Engineer: The target is an HNH nuclease domain-containing protein from Streptomyces, possibly just one domain of it: MPMGNAVSGVKKRRRRRPAGWLSRREYAVKRRCEEWGVPYETVSRAKVFNRDGWICQLCGQPIDRVIRFPKPLSKSLDHIVPLSHGPGTPGHVLSNCQAAHLGCNSSKGNRV

The starting binder is a 112-residue nanobody: EVQLVESGGGLVQAGGSLRLSCVASGISSISGSMAWYRQPPGNERDWVATIRPGGTIYADSVKGRFTVSRDNAKNTLYLQMNSLEPEDTATYYCWDQFRNIWGQGTLVTVSS

The predicted pose of the binder on its target:
Amino acid sequence: MPMGNAVSGVKKRRRRRPAGWLSRREYAVKRRCEEWGVPYETVSRAKVFNRDGWICQLCGQPIDRVIRFPKPLSKSLDHIVPLSHGPGTPGHVLSNCQAAHLGCNSSKGNRV
Amino acid sequence: EVQLVESGGGLVQAGGSLRLSCVASGISSISGSMAWYRQPPGNERDWVATIRPGGTIYADSVKGRFTVSRDNAKNTLYLQMNSLEPEDTATYYCWDQFRNIWGQGTLVTVSS
């Protein structure tokens, strides 16, 4: 008797993400934090960019919001202390995140 | 060519103070993100502090005792270290995060 459950007019495609869902980006960062043995918390990218006034913290120049990935001047979330610098680093937390140009972030390097 | 040269290291008694300098040459400005790291004898290099356009952050172990500043006219980064402890003994390095350039280091020894 599984038939006859017709709910006409219902939008059947609406799927809300489960509570605690992580985006692909956040999931990848969480795995990196586990790899390096450093703390992880969910960080709001909007809070980081707004706090930093949309200024690239690496070069000191503005980030134009309309420039899109993968252009070098597009926005990027950077770790002030790179995760790869080991267990003594602050990890992926709001206070260790900063606004940066993608190109500046990519050329920064994580070598010690 | 861009170079960073630290100076001001030496032997100091516990409870004492020391000011380190990091002079940048070969560039017109150090207005971006700059950091201090330290490497205790026989140990990994540890993050100490980062100064950036959006503000300064410190490792928990040095908060309230160390202060980072810079003089852009002199292209010099400073680390004021107060209330020094034997555990602060290390070679101190400055890092230009934007250019990914490290200094050669200056040794600080804190005796009890």

How does it sit?

Analyst: All structures and effects here are model predictions, plausible but unverified by measurement. Numbering is sequential along each chain, not an antibody scheme.

In CDR1, S33 pairs backbones with target Q57. In CDR2, R52 forms a salt bridge with target D52, while T50 and I57 rest against target I80. Framework Y37 and W47, with CDR3's W95, cover target V81, P82, H85 and P90. Binder F98 lies against target L58, C59 and C104.

Engineer: Does the variant with S31G and P53V outperform the start?

Analyst: No, it is predicted to underperform. Binder P53 packs against target Q57, which valine only grazes. Binder residue 31 loses its faint touch on target C59, and binder N100 stops packing against target K108. Either substitution could be responsible.

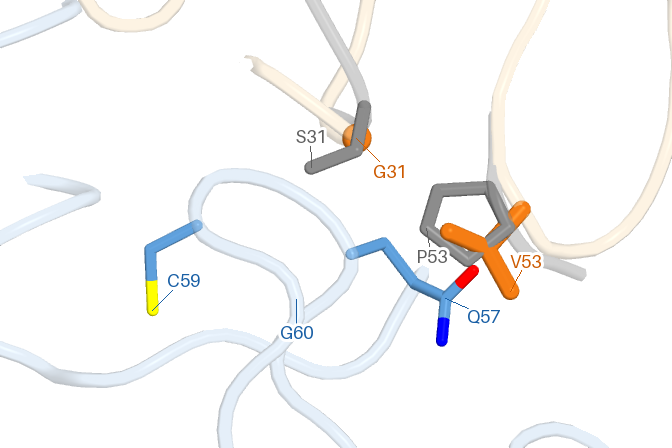
P53V and S31G near target Q57, C59 and G60, with old side chains gray, new ones orange and target residues blue. Throughout, dashed lines are the polar contacts of just the one model drawn; the text counts only contacts that most of the models share.

Engineer: Would I regret ordering S33R with N100D?

Analyst: Probably; predicted binding gets far worse, with no reliable placement on the target. Arginine may crowd the backbone pairing with target Q57, while aspartate adds charge where N100 bonds to target K108's backbone.

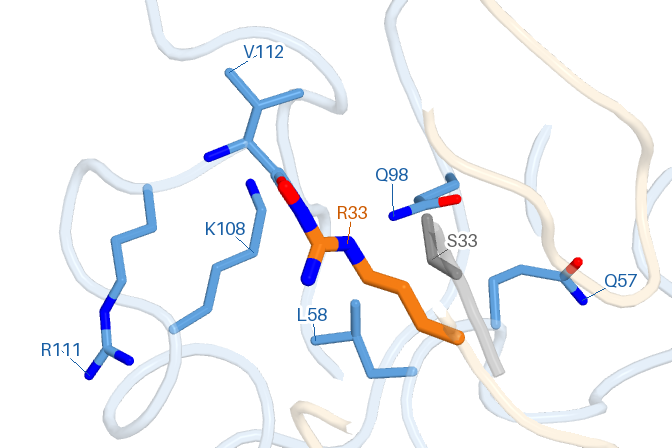
S33R near target Q57, L58 and Q98.

Engineer: Sort G54A with Q97K: stronger binder, weaker binder, or no change?

Analyst: A stronger binder, as modelled. A54 keeps the backbone hydrogen bond to target Q57 and adds packing against target D52. K97 trades a bond to target I80's backbone for one to H79's, packs against target L58 and I80, and forms a salt bridge with target D78. Binder R52 also gains a bond to target Q98, though N100 loses its packing. Both the extra methyl and the charge pairing may help, and both substitutions enter the baseline.

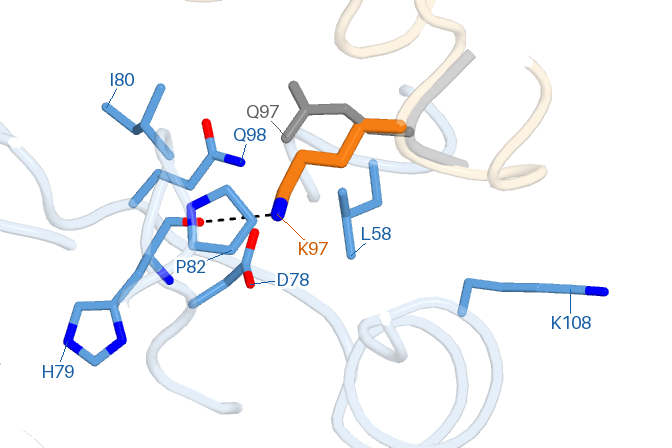
Q97K near target L58, D78, H79 and I80.

Engineer: What's the likely effect of R52T?

Analyst: Likely a large loss in binding, with no dependable pose. Despite the like charge of target R51 nearby, the arginine pairs with target D52 and hydrogen-bonds to target Q57 and Q98. Short, neutral threonine presumably cannot span that network.

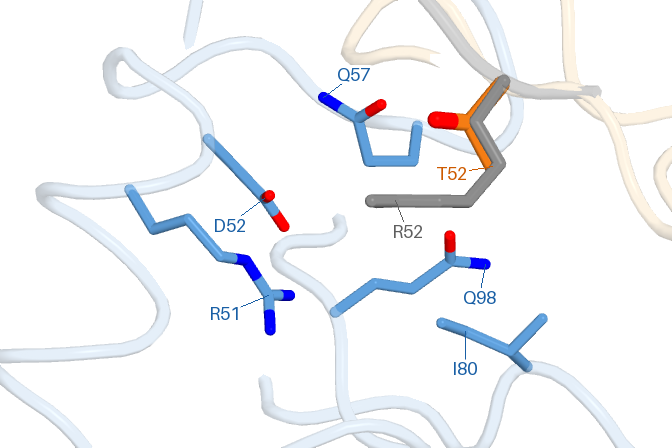
R52T laid onto the earlier pose, near target R51, D52, Q57 and Q98.

Engineer: Rate A54S: helps, hurts, or neutral?

Analyst: It hurts badly in the prediction, leaving the binding mode uncertain. Alanine's methyl rests against target D52, and an added hydroxyl may be costly to bury there.

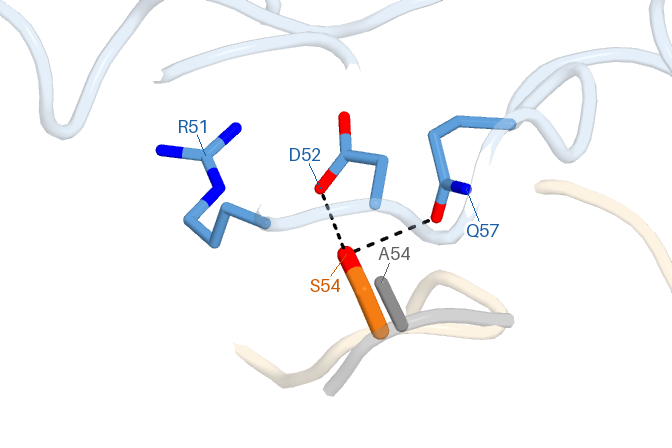
A54S near target R51, D52 and Q57.

Engineer: Is binding gained or reduced with S33G?

Analyst: Predicted binding is sharply reduced, and no clear pose emerges. In the baseline, serine holds target Q57's backbone through both its own backbone and its hydroxyl. Glycine removes the hydroxyl and may loosen the pairing.

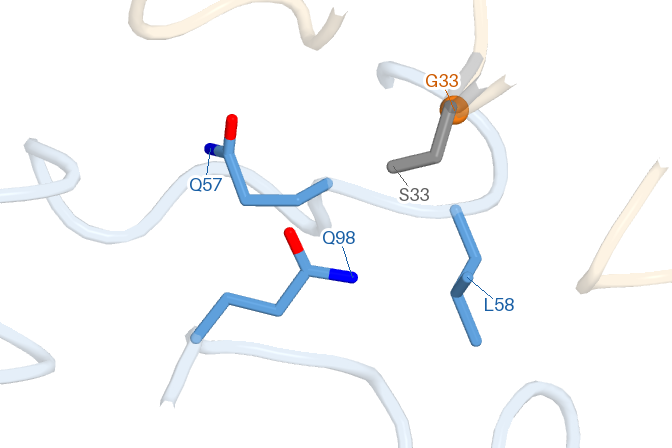
S33G near target Q57, L58 and Q98.

Engineer: Does S33R with R52G outperform the baseline?

Analyst: No, it is computed to fall far short, without a settled pose. Glycine removes the side chain that pairs with target D52, and an arginine at binder position 33 apparently cannot stand in for it.

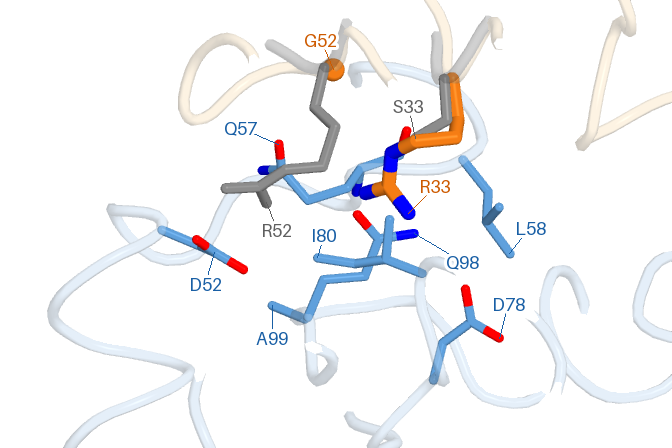
S33R and R52G laid onto the earlier pose, near target D52, Q57 and Q98.

Engineer: Is G32L with P53H an order I'd regret?

Analyst: Probably; modelled binding gets worse. Glycine only brushes target Q57 and L58, whereas leucine packs against target C59, but histidine gives up most of proline's contact with target Q57. Binder S33's backbone pairing also goes, as do the R52 salt bridge and A54 packing with target D52. The added bulk may displace both loops.

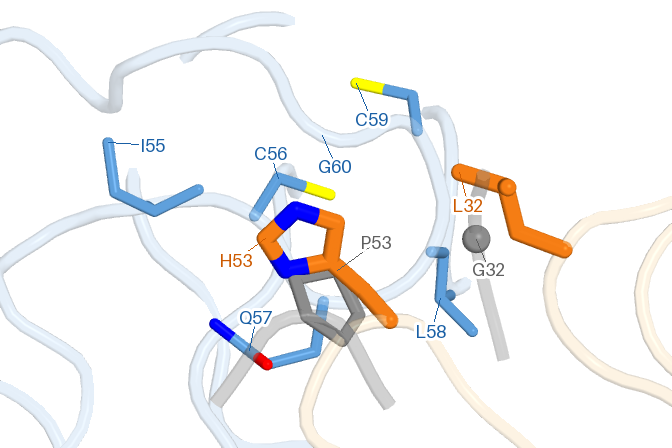
G32L and P53H near target Q57, L58 and C59.

Engineer: Where does R52N with P53Q belong: stronger, weaker, or unchanged?

Analyst: Much weaker, by prediction, with no trustworthy placement. Asparagine lacks the charge to pair with target D52, and glutamine replaces the rigid ring against target Q57. The R52T result suggests that losing arginine could be enough.

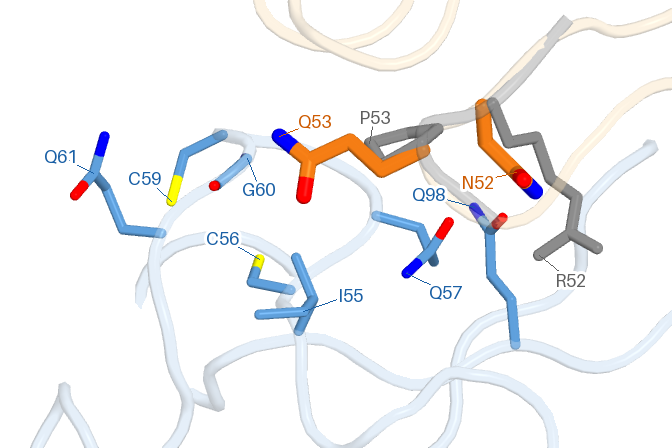
R52N and P53Q laid onto the earlier pose, near target Q57 and Q98.

Engineer: What should I expect from S31G alone?

Analyst: Likely a large loss in binding. Serine skims target C59 and glycine skims target G60, so the contacts don't explain it. Extra flexibility in CDR1 is one possibility.

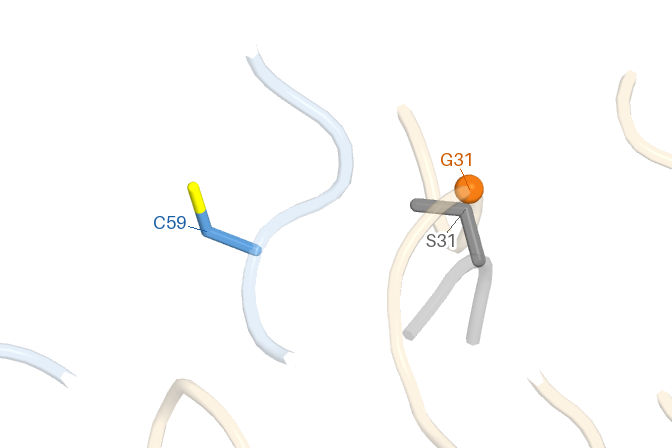
S31G near target C59.

Engineer: Does S33I help, hurt, or make no difference?

Analyst: It is predicted to hurt greatly, leaving the pose unresolved. Isoleucine has no hydroxyl for target Q57's backbone, and its greasy bulk may fit this polar spot poorly.

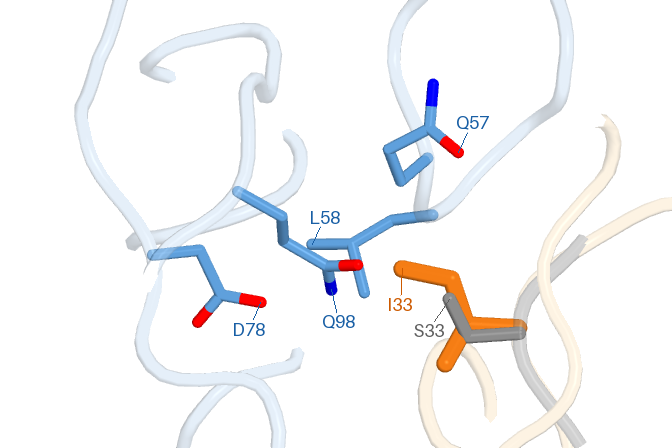
S33I laid onto the earlier pose, near target Q57, L58 and Q98.

Engineer: Is binding gained or reduced with S33T and K97F?

Analyst: Greatly reduced in the model, which cannot place this variant reliably. Threonine keeps a hydroxyl but adds a methyl near target Q57, while phenylalanine removes the charge facing target D78. This variant alone cannot separate the two.

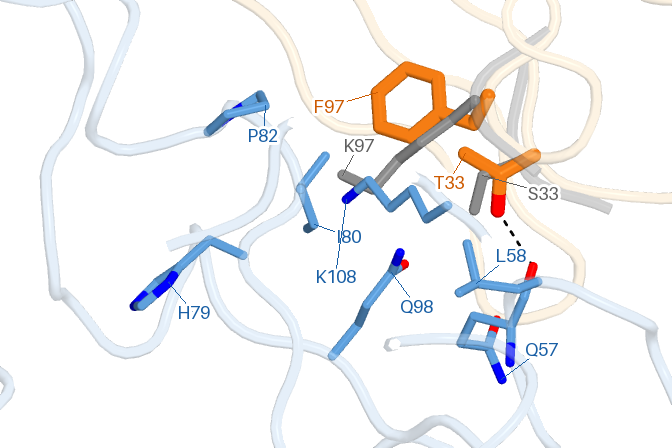
K97F and S33T near target Q57, L58, H79 and I80.

Engineer: Is it fair to say T50V outperforms the baseline?

Analyst: No, it is expected to do far worse, and its placement is uncertain. Threonine packs against target I80, which similarly shaped valine should also manage, so that contact doesn't explain the loss.

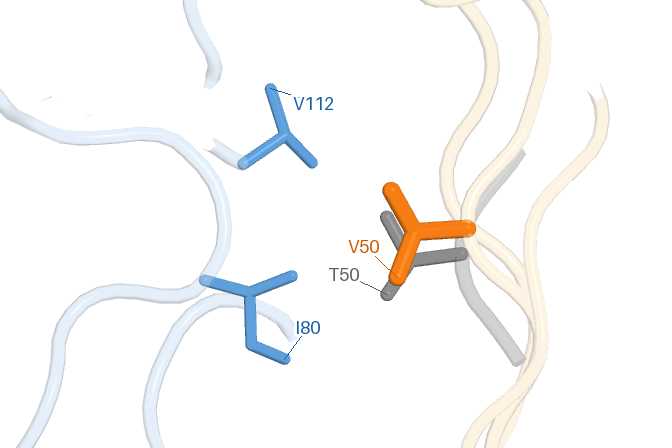
T50V with target I80 and V112.

Engineer: Would I regret T50L with N100K?

Analyst: Probably; computed binding drops steeply, with no convincing pose. Leucine adds bulk against target I80, and lysine brings positive charge where N100 grazes target R111. Either could matter, though both replacements of binder T50 remove its hydroxyl.

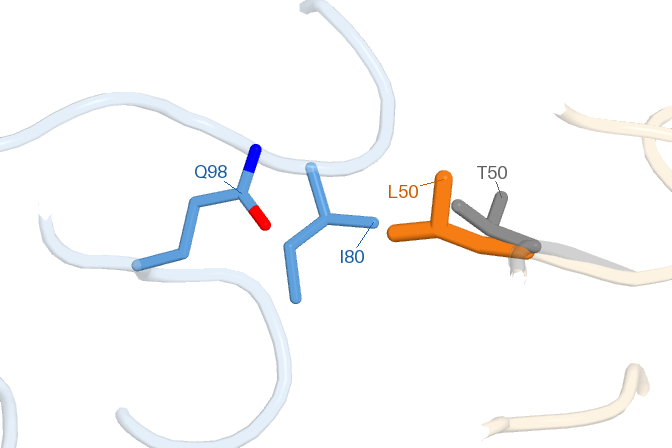
T50L laid onto the earlier pose, near target I80 and Q98.

Engineer: Sort S33T alone: stronger, weaker, or no change?

Analyst: Stronger, as predicted, and it joins the baseline. Threonine keeps both of serine's bonds to target Q57's backbone and adds one to target Q98, perhaps because branching orients the hydroxyl. That points to K97F as the likely liability in the earlier pair.

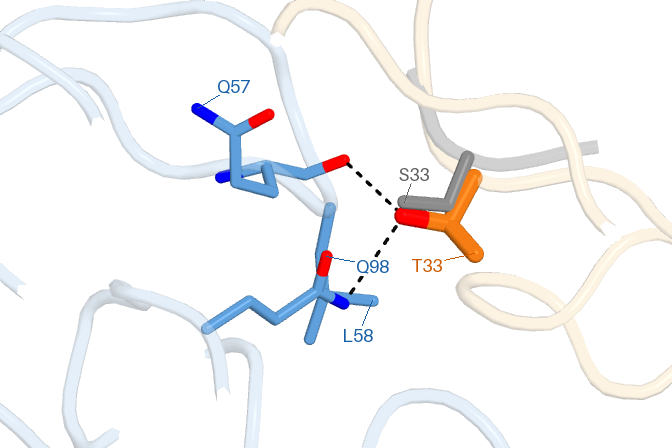
S33T near target Q57, L58 and Q98.

Engineer: What's the likely effect of F98Y?

Analyst: Likely no real change, so the baseline keeps F98. Either ring covers target L58, C59 and C104. Tyrosine also reaches target R111, as binder R99 now does, but these contacts near the chain's end seem to add little.

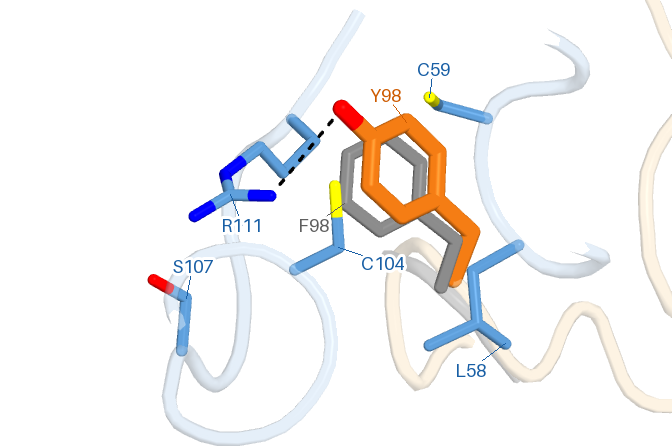
F98Y near target L58, C59, C104 and R111.

Engineer: Rate K97T: helps, hurts, or neutral?

Analyst: It hurts predicted binding severely, and no firm pose remains. Threonine cannot form lysine's salt bridge with target D78 and is probably too short to reach target H79's backbone.

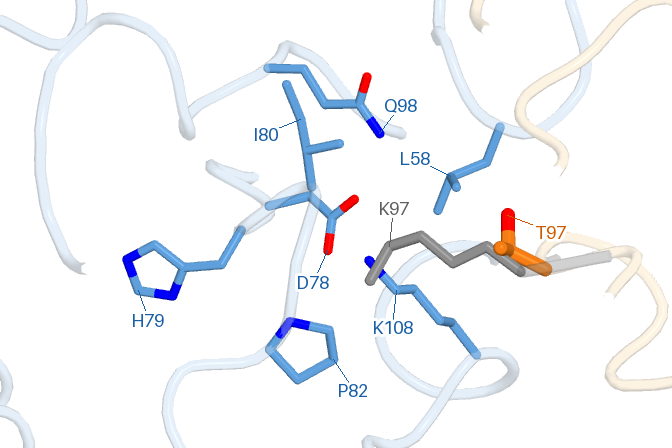
K97T near target L58, D78 and H79.

Engineer: Which design comes out best overall?

Analyst: The one carrying S33T, G54A and Q97K, predicted to bind far better than the start and with a confidently modelled interface: EVQLVESGGGLVQAGGSLRLSCVASGISSISGTMAWYRQPPGNERDWVATIRPAGTIYADSVKGRFTVSRDNAKNTLYLQMNSLEPEDTATYYCWDKFRNIWGQGTLVTVSS

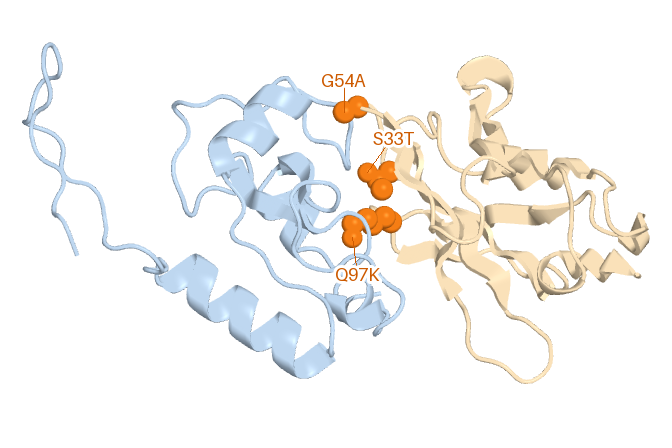
The final complex, with the target pale blue, the binder pale orange and side chains that differ from the start as orange spheres.

Engineer: What does this target want from a binder?

Analyst: The predictions favor long, positive side chains facing its aspartates: binder R52 for target D52, and binder K97 for target D78. They favor a small hydroxyl residue at binder position 33, with threonine ahead of serine, to bond with target Q57 and Q98. Alanine suits position 54, and either phenylalanine or tyrosine suits 98. Binder Y37, W47, I57 and W95 supply the surrounding packing, though no variant tests them.

They argue against removing either positive charge, putting glycine or a bulky residue at binder position 33, serine at 54 or glycine at 31, and swapping T50 for a purely hydrophobic residue. Keeping binder G32 and P53 also looks prudent, though that evidence comes only from paired substitutions.